# Side-chain swaps in an antibody against a helix-turn-helix regulator

The target is a helix-turn-helix transcriptional regulator from Hyphomicrobiales, or possibly one domain of it.

Target sequence: MPANDNRARLMSVNDVVREIGLSRAELFKRRAAGTFPAAVPLGDRRIAFIRTEVDAWIDARIAARDLRSAA

Starting antibody Fv: VH: EVQLVQSGAEVKKPGSSVKVSCKASGGTSSNLDVSWVRQAPGQGLEWMGVISTSKDYINYAQKFQGRVTITADESTSTAYMELSSLRSEDTAVYYCARVYSSITIIVYWGQGTLVTVSS VL: NFMLTQPHSVSESPGKTVTISCTRSSGSIGVGGVQWYQQRPGSAPTTVIYESDNRFSGVPDRFSGSIDSSSNSASLTISGLKTEDEADYYCQSLDYSTHYAVFGGGTKLTVL

Co-folded model of the target and the binder:
């Protein structure tokens, strides 16, 4: 489990857009393609994402970039 | 280049513990991000857990929760895996592996450490 | 939690092409990357493919990786097979809900 993490466990769509820099359109394209962590339905068309899953997804993107640059 | 050098083979009795070391060199990151994977004779790869010193993060596979302890010493660039209450089915080659981004992409593997558990 | 299923063994003649599949039991195969490792007899694994279709440094271009969303699977394709390709091959992906590294059961490739 991450230590010293006082951020909310769930992220709204706006949180994802703000924190990771994907546009809303890009986020929904990735969701449709199955290339982003699954949303948690909140009812009534509202969704959220689990922060630790999004963080792991970001970490994997960074790792892939770093591996490509090292080659 | 990254190199991982593990401690030598061990023969253990049932009920005892083993502690395998994994010294990393050549990395460019200040992180010591190491995963442990074992392989029983003739079997596949089995993930045991991971440690990231920079994220202050440790995660264990459920199967090993309570028996495995993974630690790291950044000052010596060495990770350790200790497995307790050994049984014959714990006989395996134990690998340490350097991971990128703390949890996800195993890139460099140590040479493996054979641990044999027999009476 | 999900499983990755690989065929137990595959074989093919030198010079031919082989494909090793890796099917994810639940959740989309495309969410994370799929890594592929080669393990020759008596040796530690080495990384061949990372993030589904990227060859690791030094890996020949006859090795390639791909994703098929319709079958929820990843594939490792080896063309121009050589006897040195005879090895066990493992796929691996991240379970983002548990942060576990999940390995497939492995595939023994025989080059006849």
């Amino acid at each position: 489990m991450p230590a010293n993490d006082n951020r909310a466990r769930l992220m709204s769509v706006n949180d994802v857009v703000r924190e990771i820099g994907l546009s809303r359109a890009e986020l929904f394209k990735r969701r449709a393609a199955g290339t982003f962590p699954a949303a948690v339905p909140l009812g009534d068309r509202r969704i959220a994402f689990i922060r630790t899953e999004v963080d792991a997804w970001i970490d994997a993107r960074i790792a892939a970039r770093d591996l490509r640059s090292a080659a | 280049e990254v190199q991982l050098v593990q401690s030598g083979a061990e023969v253990k009795k049932p009920g005892s513990s083993v502690k395998v070391s994994c010294k990393a060199s050549g990395g460019t990151s200040s992180n010591l991000d190491v995963s442990w994977v074992r392989q029983a004779p003739g079997q596949g790869l089995e993930w045991m857990g991971v440690i990231s010193t920079s994220k202050d993060y440790i995660n264990y596979a459920q199967k090993f929760q309570g028996r495995v302890t993974i630690t790291a010493d950044e000052s010596t660039s060495t990770a350790y895996m200790e497995l307790s209450s050994l049984r014959s089915e714990d006989t395996a080659v134990y690998y340490c592996a350097r991971v990128y981004s703390s949890i996800t992409i195993i890139v460099y593997w140590g040479q493996g450490t054979l641990v044999t558990v027999s009476s | 939690n999900f499983m990755l299923t690989q065929p137990h063994s595959v074989s093919e003649s030198p010079g031919k092409t082989v494909t090793i599949s890796c099917t994810r039991s639940s959740g989309s195969i495309g969410v994370g990357g799929v890594q592929w490792y080669q393990q020759r007899p008596g040796s530690a694994p080495t990384t061949v493919i990372y993030e589904s279709d990227n060859r690791f440094s030094g890996v020949p271009d006859r090795f390639s990786g791909s994703i098929d969303s319709s079958s929820n699977s990843a594939s490792l394709t080896i063309s121009g097979l050589k006897t040195e390709d005879e090895a066990d091959y493992y796929c691996q992906s991240l379970d983002y809900s548990t942060h576990y590294a999940v390995f497939g059961g492995g595939t023994k490739l025989t080059v006849l």

The site comprises a target loop, G34 to P37, and a helical stretch, T52 to R68. Numbering is sequential along each chain, and antibody residues are marked heavy or light. All structures and binding effects here are computed, and none has been tested experimentally.

## Light N to E at position 54

Problem: Light N54, in CDR-L2, grazes target R68. Does glutamate change the binder's hold?

Solution: Not really; the predicted hold is about the same, and the start remains the current lead. Glutamate packs against target R68 and forms a salt bridge, whose value may be offset by the cost of shedding water.

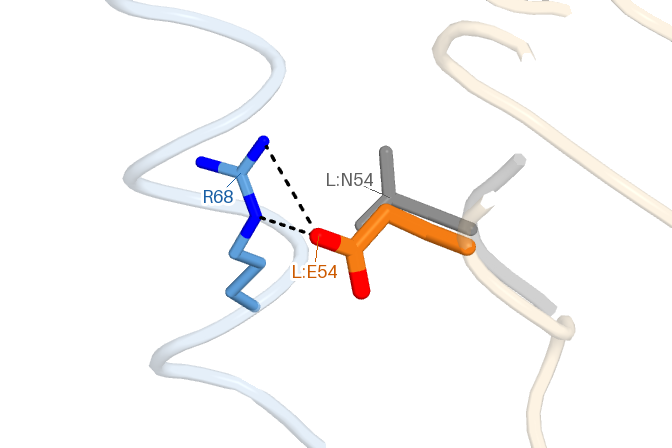
Light N to E at position 54 beside target R68, with the old side chain gray, the new orange and the target blue. Each close-up shows one of several predicted models, with close polar atoms joined by dashes; the text counts only contacts that most of the models share.

## Heavy I to L at position 103, light F to M at 56 and H to I at 99

Problem: Heavy I103 (CDR-H3) rests on target A56, light F56 (CDR-L2) has no stable contact, and light H99 (CDR-L3) brushes target T52 and A56. Is this variant the better binder?

Solution: No, it is predicted worse. It cannot be placed reliably on the target, so contacts cannot explain the loss.

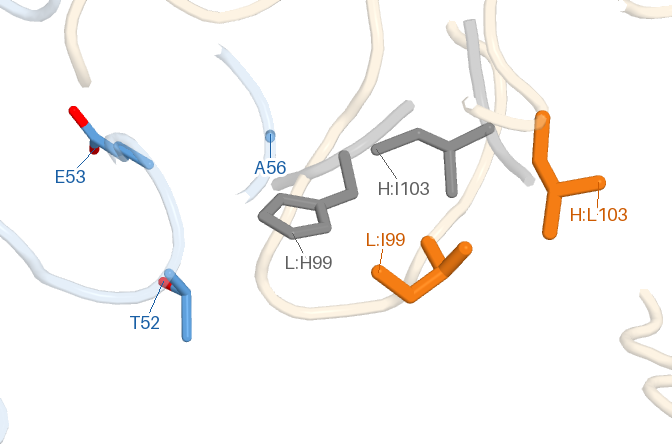
Heavy I to L at position 103 and light H to I at 99, with target T52, E53 and A56.

## Heavy D to M at position 56

Problem: Heavy D56, in CDR-H2, makes no lasting target contact. Is methionine tolerated?

Solution: Yes, with predicted affinity about unchanged, so the lead stays. Methionine only skims target M1, while heavy I103 loses its packing against target A56.

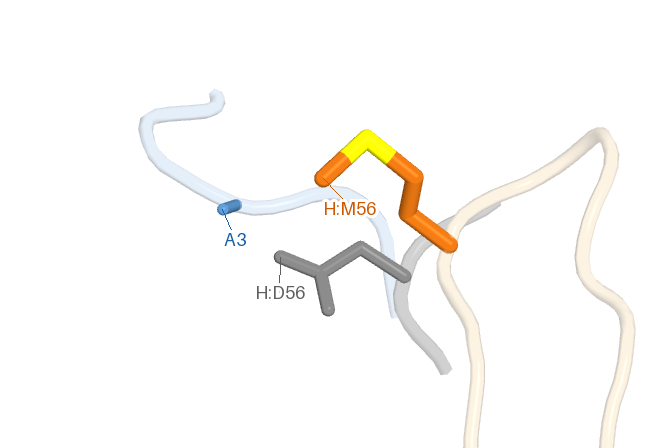
Heavy D to M at position 56, with target A3.

## Light G to Q at position 30 and V to D at 31

Problem: In CDR-L1, light G30 grazes target G34 and T35. Light V31 shares a backbone hydrogen bond with target G34 and lies against F36 and P37. Briefly: these swaps and binding?

Solution: They are predicted to impair it severely. No dependable binding arrangement emerges. Replacing glycine may strain the loop, and aspartate may suit the nonpolar patch poorly, but the effects are not separated.

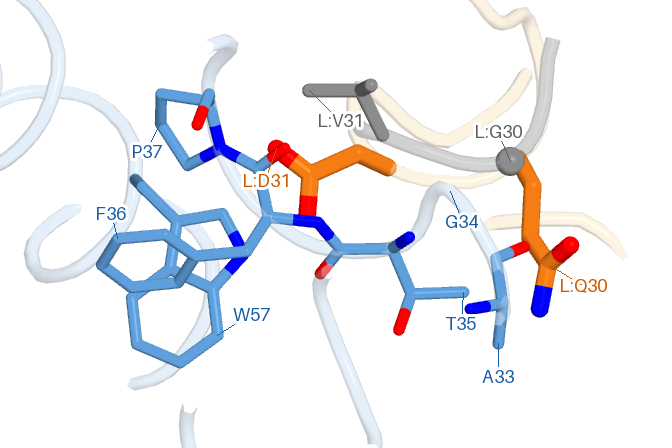
Light G to Q at position 30 and V to D at 31, overlaid on the earlier pose, with target A33 to P37 and W57.

## Heavy Y to F at position 100, light Y to F at 50 and S to D at 97

Problem: Heavy Y100 (CDR-H3) covers target A63, D66 and L67. Light Y50 (framework) also meets target L67, and light S97 (CDR-L3) brushes target E53. Is this an upgrade?

Solution: No, a predicted downgrade, with its placement uncertain. Aspartate might repel target E53, although the missing tyrosine hydroxyls could also matter.

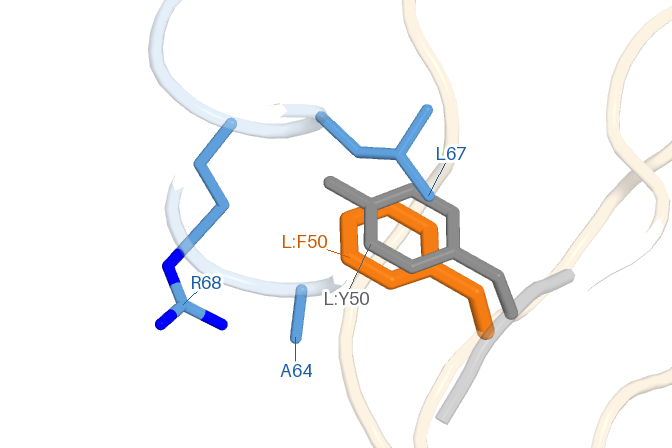
Light Y to F at position 50, with target A64, L67 and R68.

## Light H to R at position 99

Problem: Light H99 only just reaches target T52 and A56. How does binding shift, if at all, with arginine?

Solution: Predicted binding shifts sharply upward, and this variant becomes the current lead. Arginine packs against target A56 and forms a salt bridge with D59, so better reach to the helix probably helps. Heavy I103 moves from target A56 to A63, light F56 gains target L67, and light S97 settles against target E53.

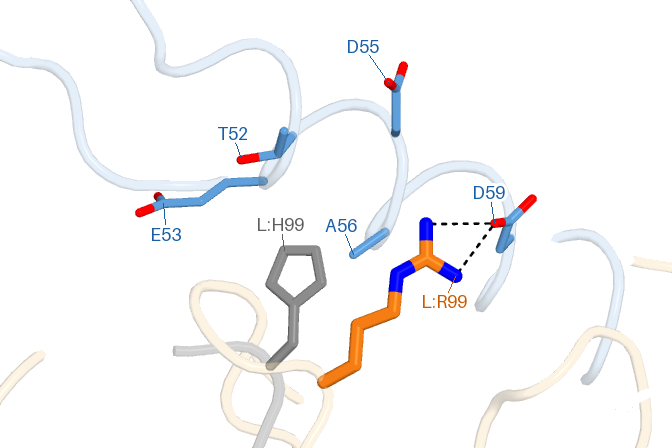
Light H to R at position 99, with target T52, E53, D55, A56 and D59.

## Heavy I to L at position 103 and light E to D at 51

Problem: Heavy I103 now lies against target D59, A60 and A63. Light E51 (CDR-L2) forms a salt bridge with target R61 and touches A64. Does this variant hold on differently?

Solution: Yes, it is predicted to lose much of its hold. Aspartate keeps both contacts, but leucine loses target A63, perhaps because it branches differently. Light F56 and S97 also lose their packing, while light Y50 gains target R68. Neither swap is tested alone.

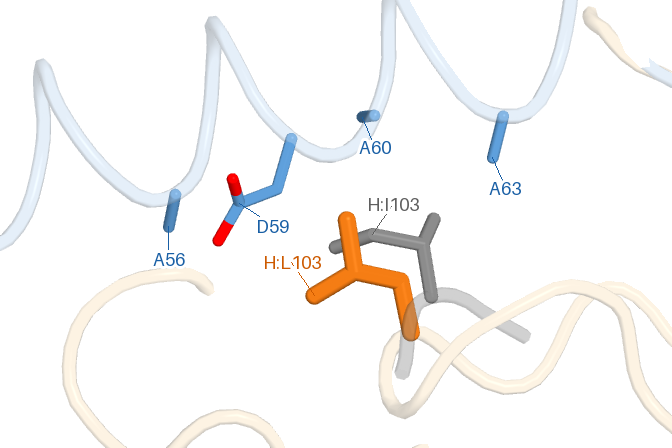
Heavy I to L at position 103, with target A56, D59, A60 and A63.

## Heavy N to S at position 31, light V to Y at 31 and Y to L at 96

Problem: Heavy N31 (CDR-H1) has no regular target partner. Light V31 bonds to target G34 and touches F36, while light Y96 (CDR-L3) covers target E53, A56, W57 and A60. Is this the better binder?

Solution: No, it is predicted comparable, and the lead stays. Light Y31 packs against target G34, F36 and A38 and keeps the backbone bond, which may explain its tolerance. Light L96 trades target A60 for P37.

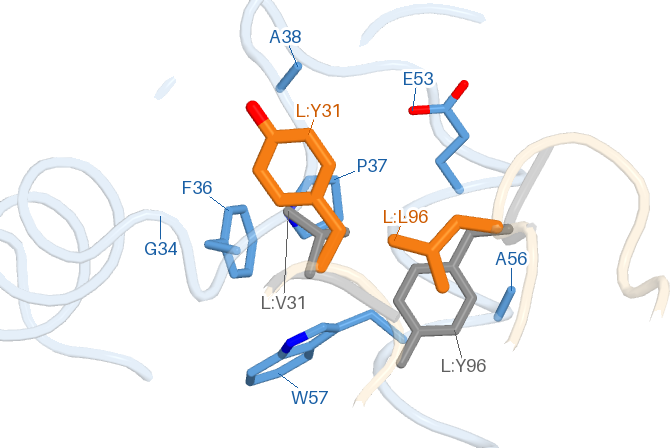
Light V to Y at position 31 and Y to L at 96, with target residues including F36, P37 and W57.

## Heavy I to L at position 103 and Y to L at 108, light Y to F at 50

Problem: In CDR-H3, heavy I103 contacts target D59, A60 and A63, and heavy Y108 skims target A70. Light Y50 rests on target L67. Are these swaps tolerated?

Solution: No, much predicted affinity is lost. Heavy L103 again misses target A63, heavy L108 has no stable contact, and light F50 keeps target L67 while adding R68. Every variant with heavy L103 fares worse, which casts suspicion on it without isolating it.

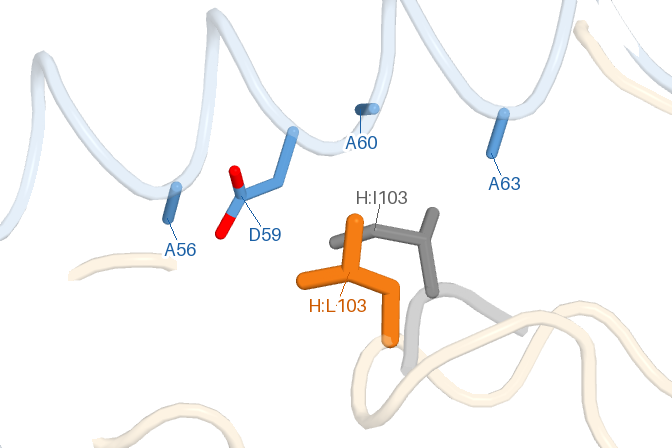
Heavy I to L at position 103, beside target A56, D59, A60 and A63.

## Light G to H at position 30

Problem: Light G30 sits at the edge of target G34 and T35. Briefly: histidine and binding?

Solution: It greatly impairs predicted binding. Histidine packs against target T35, but light S28 loses its packing on target G34, and light V31 loses its backbone bond to that residue. Glycine's small size or flexibility probably lets the loops meet closely.

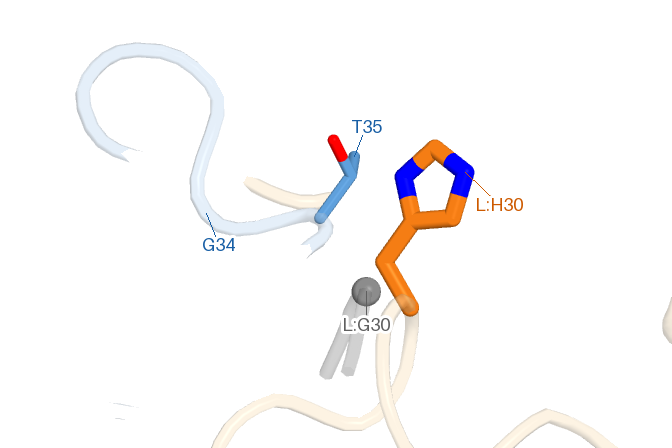
Light G to H at position 30, with target G34 and T35.

## Heavy S to Y at position 101

Problem: Heavy S101, in CDR-H3, brushes target D59, I62, A63 and D66. Is tyrosine an upgrade?

Solution: No, more of a predicted sidegrade, so the lead stays. Tyrosine lies across target I62, A63 and D66 and hydrogen-bonds to D66. These contacts leave the lack of gain unexplained.

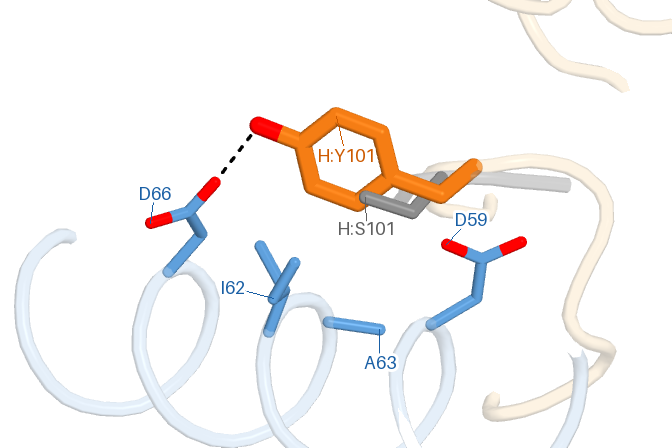
Heavy S to Y at position 101, with target D59, I62, A63 and D66.

## Light Y to I at position 50

Problem: Light Y50 leans on target L67. How does binding shift, if at all, with isoleucine?

Solution: It shifts steeply downward in the prediction. Isoleucine merely grazes target A64, light F56 also loses target L67, and heavy I103 loses target A63. An aromatic ring probably supplies reach and supports neighboring packing.

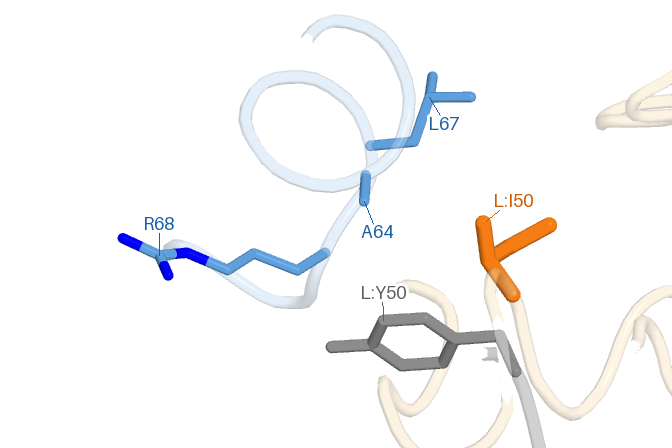
Light Y to I at position 50, with target A64, L67 and R68.

## Light G to M at position 32 and Y to L at 96

Problem: Light G32 (CDR-L1) has no consistent contact, while light Y96 covers target E53, A56, W57 and A60. Does this pair change the hold?

Solution: Yes, the variant is predicted to hold on better and becomes the current lead. Methionine reaches target W57 and A60, leucine again trades target A60 for P37, and the light V31 backbone gains a hydrogen bond to target W57. Methionine may fill nonpolar space that the smaller leucine leaves, but credit belongs to the pair.

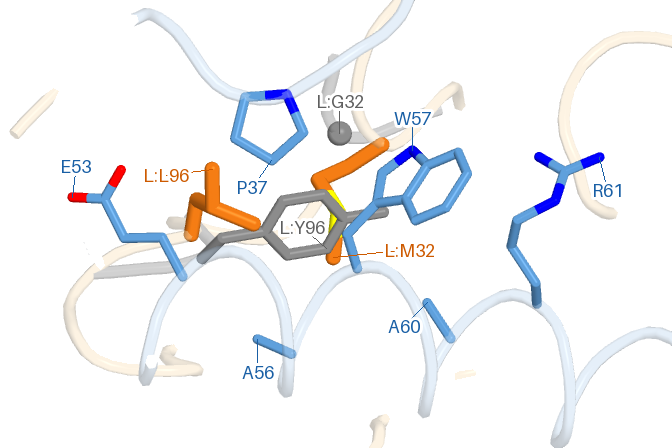
Light G to M at position 32 and Y to L at 96, with target residues including P37, W57 and A60.

## Heavy I to L at position 58

Problem: Heavy I58, in CDR-H2, has no persistent target contact. Does leucine make the better binder?

Solution: No, it is predicted comparable, and the lead stays. Leucine also finds no partner, suggesting this position lies outside the interface.

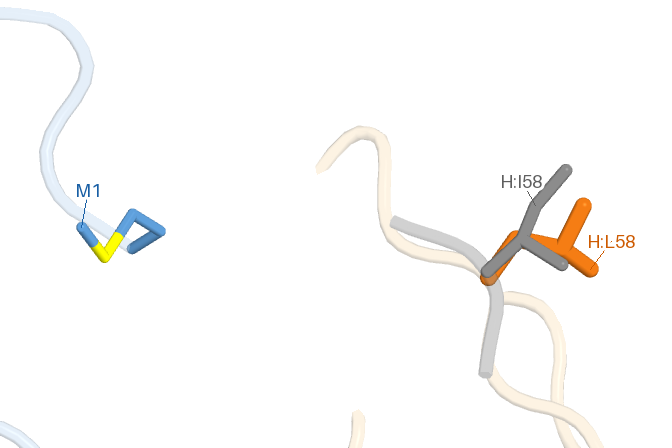
Heavy I to L at position 58, with target M1.

## Light Y to F at position 50, E to D at 51 and R to Y at 99

Problem: Light Y50 now touches target A64, L67 and R68, and light E51 touches target A64. Light R99 meets target A56 and pairs with D59. Are these swaps tolerated?

Solution: Yes, and predicted affinity even improves, making this the current lead. Phenylalanine retains the ring's contacts, and aspartate restores the salt bridge to target R61. Tyrosine gives up the bridge to target D59 but packs against T52 and A56 and hydrogen-bonds to the T52 backbone. Heavy S101 engages target D59 and A63 as heavy I103 loses its packing.

No single swap can claim the gain. Light F50 and D51 both appear in earlier losing variants, so their companions probably matter.

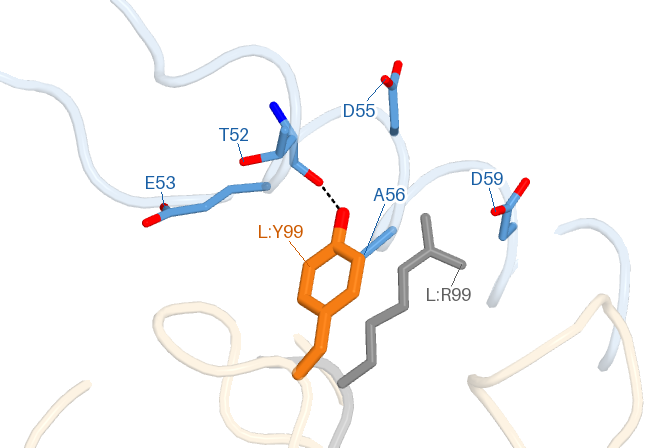
Light R to Y at position 99, with target T52, E53, D55, A56 and D59.

## What this target wants

The best design carries light M32, F50, D51, L96 and Y99 with an unchanged heavy chain, and is predicted to bind far better than the start.

Final sequence: VH: EVQLVQSGAEVKKPGSSVKVSCKASGGTSSNLDVSWVRQAPGQGLEWMGVISTSKDYINYAQKFQGRVTITADESTSTAYMELSSLRSEDTAVYYCARVYSSITIIVYWGQGTLVTVSS VL: NFMLTQPHSVSESPGKTVTISCTRSSGSIGVMGVQWYQQRPGSAPTTVIFDSDNRFSGVPDRFSGSIDSSSNSASLTISGLKTEDEADYYCQSLDLSTYYAVFGGGTKLTVL

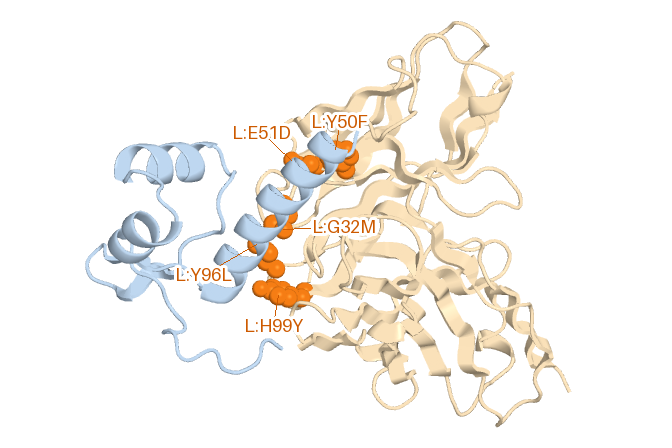
The final complex, with the target pale blue, the binder pale orange and side chains that differ from the start as orange spheres.

At the target loop, the predictions favor a close backbone fit, with glycine at light 30 and hydrogen bonds from light S28 and V31 to target G34. Nonpolar light M32 and L96 together cover target P37, W57 and A60.

Along the helix, they favor an aromatic ring at light 50, joining heavy Y100, I105 and V107 around target L67. Light 99 suits a long side chain that both packs and makes a polar bond. Heavy K55 and light D51 supply opposite charges for target D59 and R61.

They argue against bulk at light 30, isoleucine at light 50 and, less certainly, leucine at heavy 103 or aspartate at light 31 or 97. Extra contacts alone, as at light 54 and heavy 101, need not improve predicted binding.